Client: The target is a thioesterase from Bacilli: MDKTVIEIKGLYTLQPRFSDFDSYGIAHHGKYLYWLEEARFDFIRKYFGEDEEHSIHMYKFPLTNQYLKYIKSFKPECTVAIRYNLKGDLISNKFQFFYRLFDNKNQLCCKGMTTHVLLDDKGNLVKELPDVISERLIKIDFTQKNTKDAED

The starting minibinder is: GVDVDAMTEEQLLAELQKLSPDEVAKIARKSGGFPPSTPKSEIVRLVREAVRELLAGEPPTVKGVDENGNEFPVTEAIPYIFYFLKKFLKRR

Consultant: All structures and outcomes here come from comparing computer predictions of the complex, not from measurement.

Client: What do the binder mutations Y80->W and F84->K do?

Consultant: Predicted affinity is far lower, and the binder has no reliable placement. In its fourth helix, Y80 originally rests against target L90, I138 and F142, and F84 against the target helix from D131 to I138. A bulkier ring may not fit, and lysine may bury a charge. The starting design remains the parent.

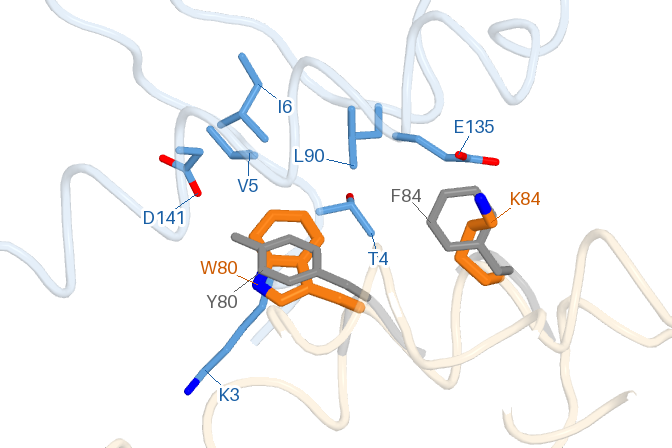
Y80->W and F84->K overlaid on the parent's pose, with old side chains gray, new ones orange, and target residues including L90, E135 and D141 blue. Here and below, any dashes link polar atoms that lie close in one sampled model; the text counts only contacts that most of the models share.

Client: And R45->K with Y80->F?

Consultant: Predicted affinity is higher, making this the parent. Position 80 loses its hydrogen bond to target D141 but adds contacts with T4 and I6, while binder Y83 loses a hydrogen bond to the target backbone. This largely nonpolar patch probably suits phenylalanine, though K45, off the interface in helix 3, could contribute.

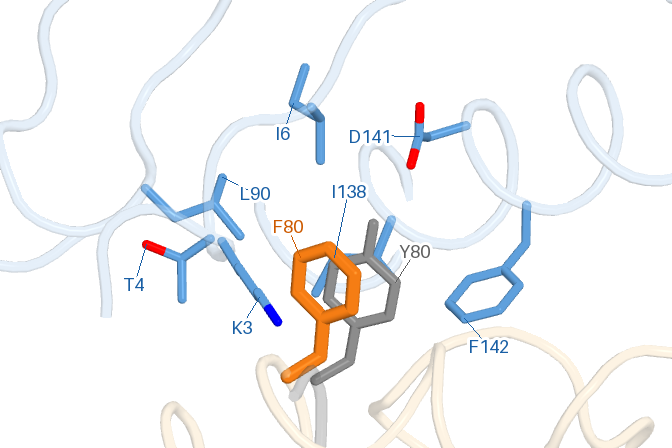
Y80->F beside target T4, I6, L90, I138 and D141.

Client: What about K30->S and R91->H?

Consultant: They are predicted to destabilize the complex and are dropped. Binder K30, in helix 2, forms a salt bridge with target D131, and R91, in helix 4, with E128 and D131. Hydrogen bonds to target E135 and E128 replace these, probably complementing the acidic patch less well.

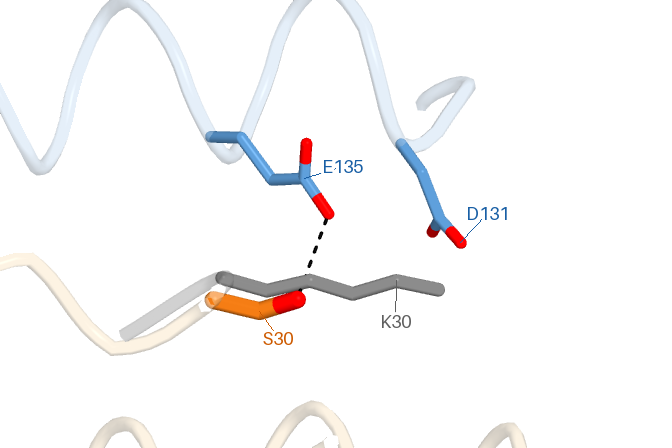
K30->S near target D131 and E135.

Client: How do F80->H and K87->H fare?

Consultant: Predicted affinity is much lower, with no dependable pose, so the parent stays. Histidine is more polar than F80. It is also mostly neutral and shorter than binder K87, which pairs with target E128 and D131 and hydrogen-bonds to the L129 backbone. Either change could be responsible.

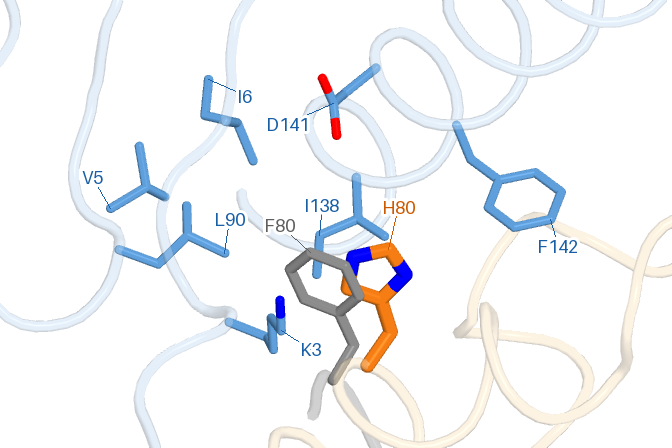
F80->H among target I6, L90, I138 and F142.

Client: And F82->L with R91->Q?

Consultant: Predicted affinity is about the same, and the parent is retained. Neither residue at position 82, in helix 4, steadily touches the target. Q91 gives up the arginine's salt bridges, but binder K90 gains one with target E128, which may compensate.

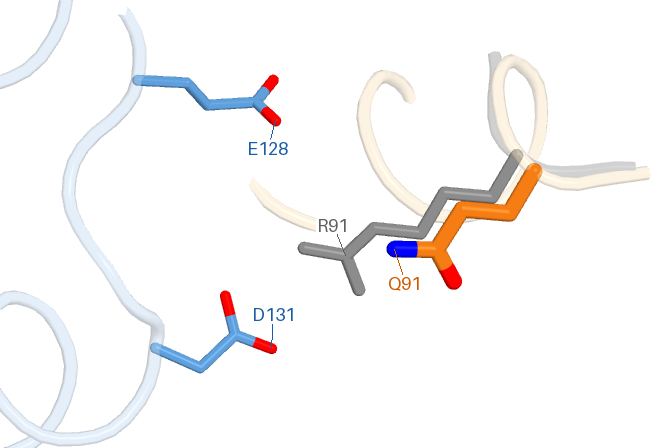
R91->Q near target E128 and D131.

Client: What follows from E76->Y and K87->T?

Consultant: This design is predicted to destabilize the complex greatly and is discarded. Its placement is uncertain. In the parent, helix 4's E76 lies against target F142, where tyrosine might crowd. Short, neutral threonine cannot reproduce the salt bridges of binder K87.

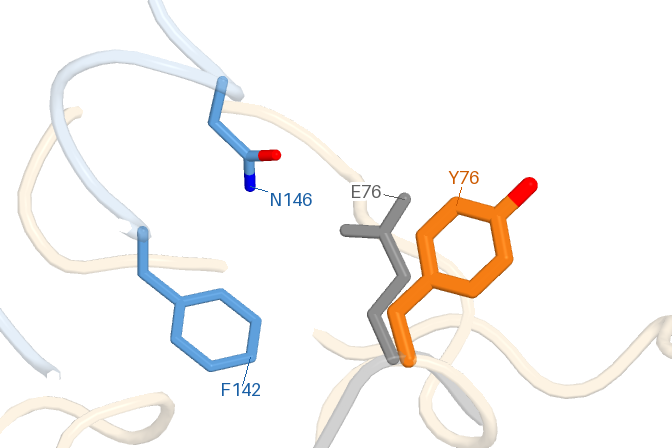
E76->Y overlaid on the parent's pose, near target F142 and N146.

Client: What about E9->D and A77->Q?

Consultant: They are predicted to stabilize the complex, and both carry forward. In helix 1, D9 touches target M1 and hydrogen-bonds to its backbone, where E9 had no steady contact. In helix 4, the longer Q77 rests on target F142, which alanine only grazed. Binder D66 also gains contact with F142 as E76 loses it. Either mutation may explain the gain.

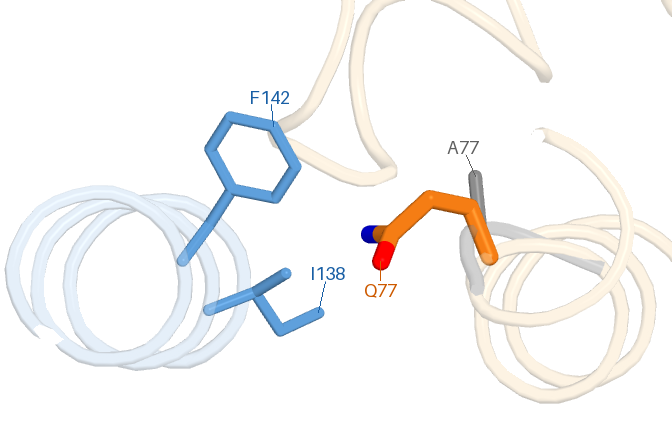
A77->Q beside target I138 and F142.

Client: And A50->L with R52->K?

Consultant: Predicted affinity is far lower, so neither is kept. These helix 3 positions have no steady target contact before or after. Yet binder D66 and F72 lose target F142, and E67 loses its salt bridge to target K139, although binder K87 gains one with target E128. The larger leucine may shift the binder's internal packing.

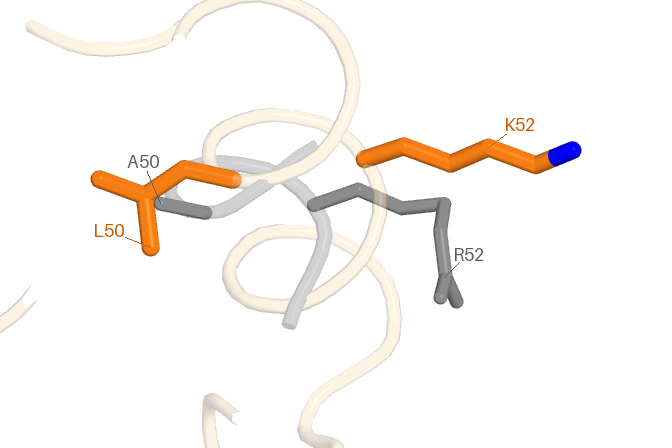
A50->L and R52->K, with no target residue close enough to draw.

Client: How about K30->T and D66->H?

Consultant: The pair is predicted to destabilize the complex severely, leaving no trustworthy pose, and is rejected. Threonine removes the charge facing target D131, while histidine in strand 1 may fit poorly against target F142.

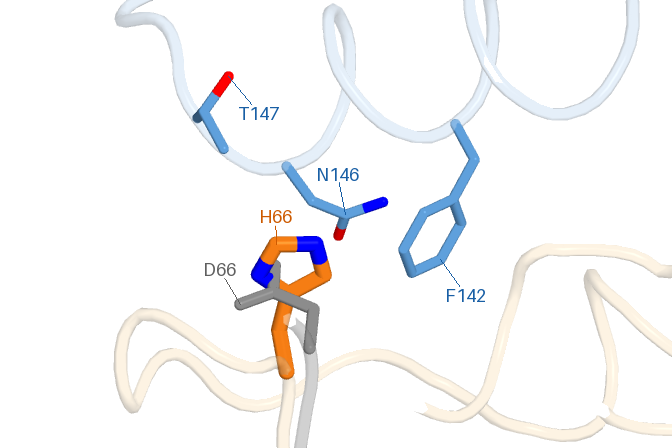
D66->H near target F142, N146 and T147.

Client: What do F72->L and Y83->L do?

Consultant: Predicted affinity is much lower, and the parent stands. Binder F72, in strand 2, normally meets target F142, while Y83 covers target T4, L90, I91 and S134. Leucines may fill these sites less fully than rings, but the new arrangement is too uncertain to tell.

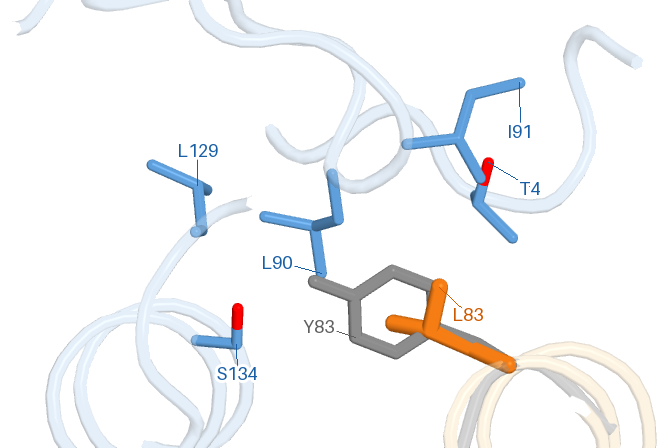
Y83->L among target T4, L90, I91 and S134.

Client: And F72->L paired with E67->H?

Consultant: This also gives far lower predicted affinity and is set aside. L72 still touches target F142, and H67, in a binder loop, touches target K139 without the former salt bridge. Losing the aromatic ring, the charge pair or both may account for it.

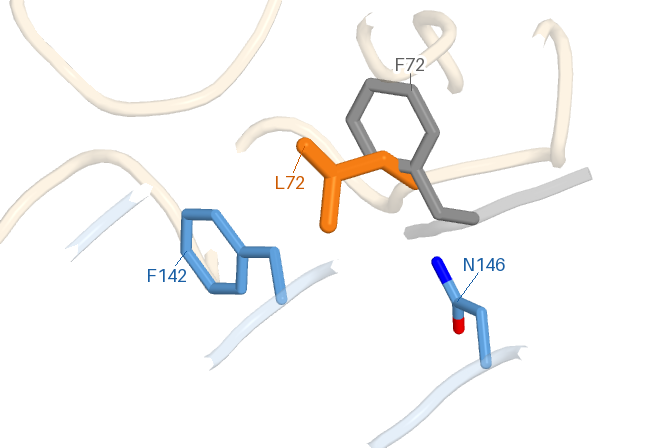
F72->L beside target F142 and N146.

Client: What about D9->E and F80->L?

Consultant: Predicted affinity is lower, so D9 and F80 stay. E9 loses hold of target M1. L80 keeps only target I138, where phenylalanine also reaches T4, I6 and L90, suggesting that this patch needs reach as well as nonpolar character.

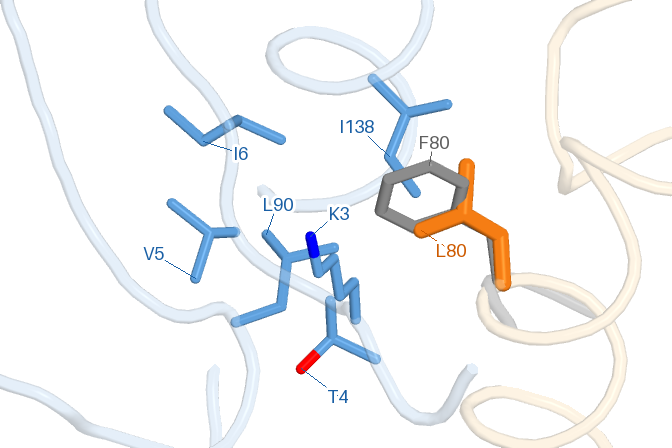
F80->L near target T4, I6, L90 and I138.

Client: What happens with F84->L and R91->M?

Consultant: Predicted affinity is far lower, with no reliable placement, and neither carries forward. Leucine offers less surface than F84 to target D131, S134, E135 and I138, and methionine cannot form salt bridges. Since an earlier design tolerates losing binder R91, the missing ring is the likelier cause.

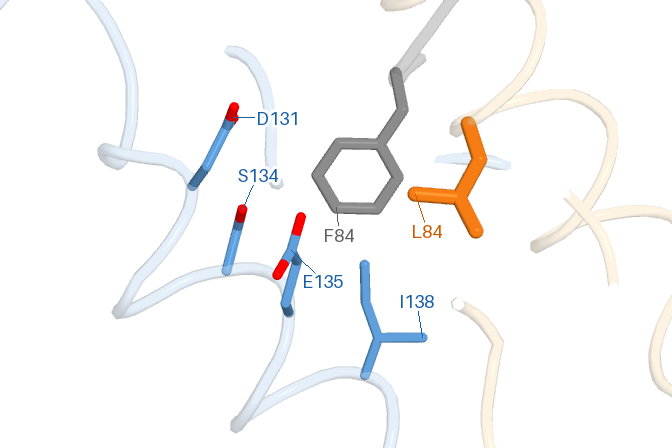
F84->L beside target D131, S134, E135 and I138.

Client: How do S31->A and D66->A fare?

Consultant: They are predicted to stabilize the complex, and this design becomes the parent. Their own contacts hardly change: position 31, in helix 2, still grazes target I138, and 66 still meets target F142. Elsewhere, binder N68 and the E71 backbone gain hydrogen bonds to target N146, and K87 gains a salt bridge to target E128, while binder E67 loses its own to K139. Small, nonpolar alanines may let the surfaces settle together better, though neither can be credited alone.

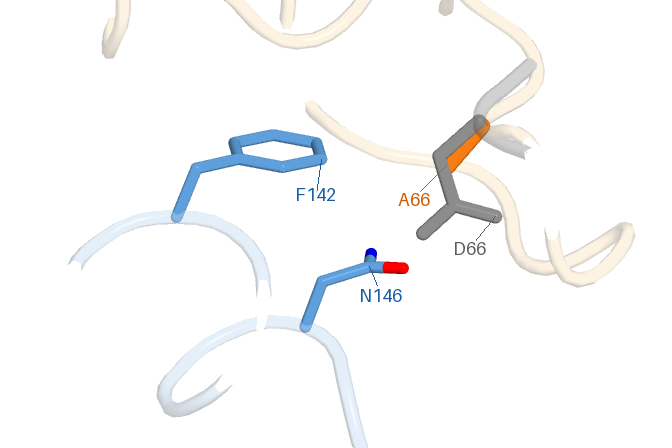
D66->A near target F142 and N146.

Client: And K30->G with E71->L?

Consultant: They are predicted to destabilize the complex greatly, with no clear pose, and are dropped. Glycine removes the salt bridge to target D131 and may loosen helix 2. Binder E71, in strand 2, bonds to target N146 through its backbone, so that contact alone doesn't explain any cost from leucine.

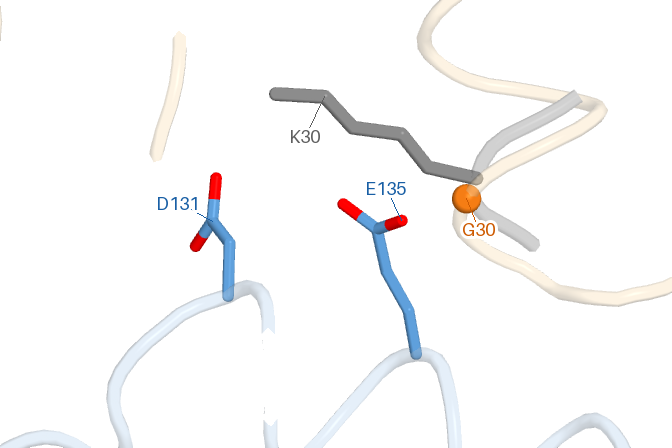
K30->G overlaid on the parent's pose, near target D131 and E135.

Client: Which design is best overall?

Consultant: The one carrying E9->D, S31->A, R45->K, D66->A, A77->Q and Y80->F. Its interface is confidently modelled, and its predicted affinity is far higher than the starting design's: GVDVDAMTDEQLLAELQKLSPDEVAKIARKAGGFPPSTPKSEIVKLVREAVRELLAGEPPTVKGVAENGNEFPVTEQIPFIFYFLKKFLKRR

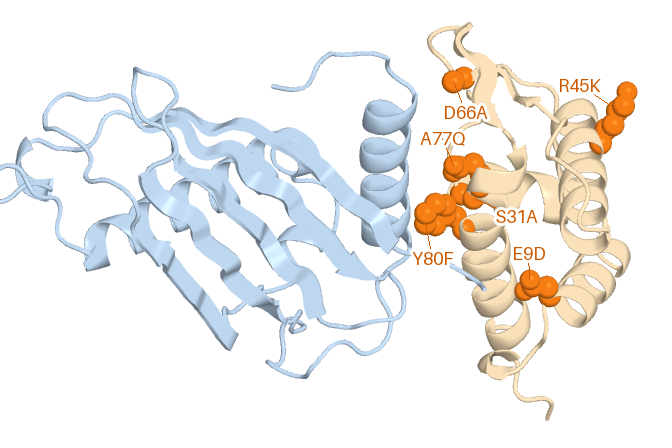
The final complex, with the target pale blue, the binder pale orange and side chains that differ from the start as orange spheres.

Client: What does this target want from a binder?

Consultant: The predictions favor aromatic rings on the binder: F80 against target T4, I6, L90 and I138, Y83 against L90 and I91, F84 along the D131 to I138 helix, and F72 against F142. Around target F142 they also favor a small residue at binder position 66 and glutamine at 77, with nearby hydrogen bonds to target N146. The target's acidic E128 and D131 suit lysines at binder positions 30 and 87, while R91 appears more replaceable.

The predictions disfavor swapping those rings for leucine or polar residues, removing either lysine, and possibly adding bulk at binder position 50 or 80. Because the mutations come in pairs, each single-position preference remains an inference.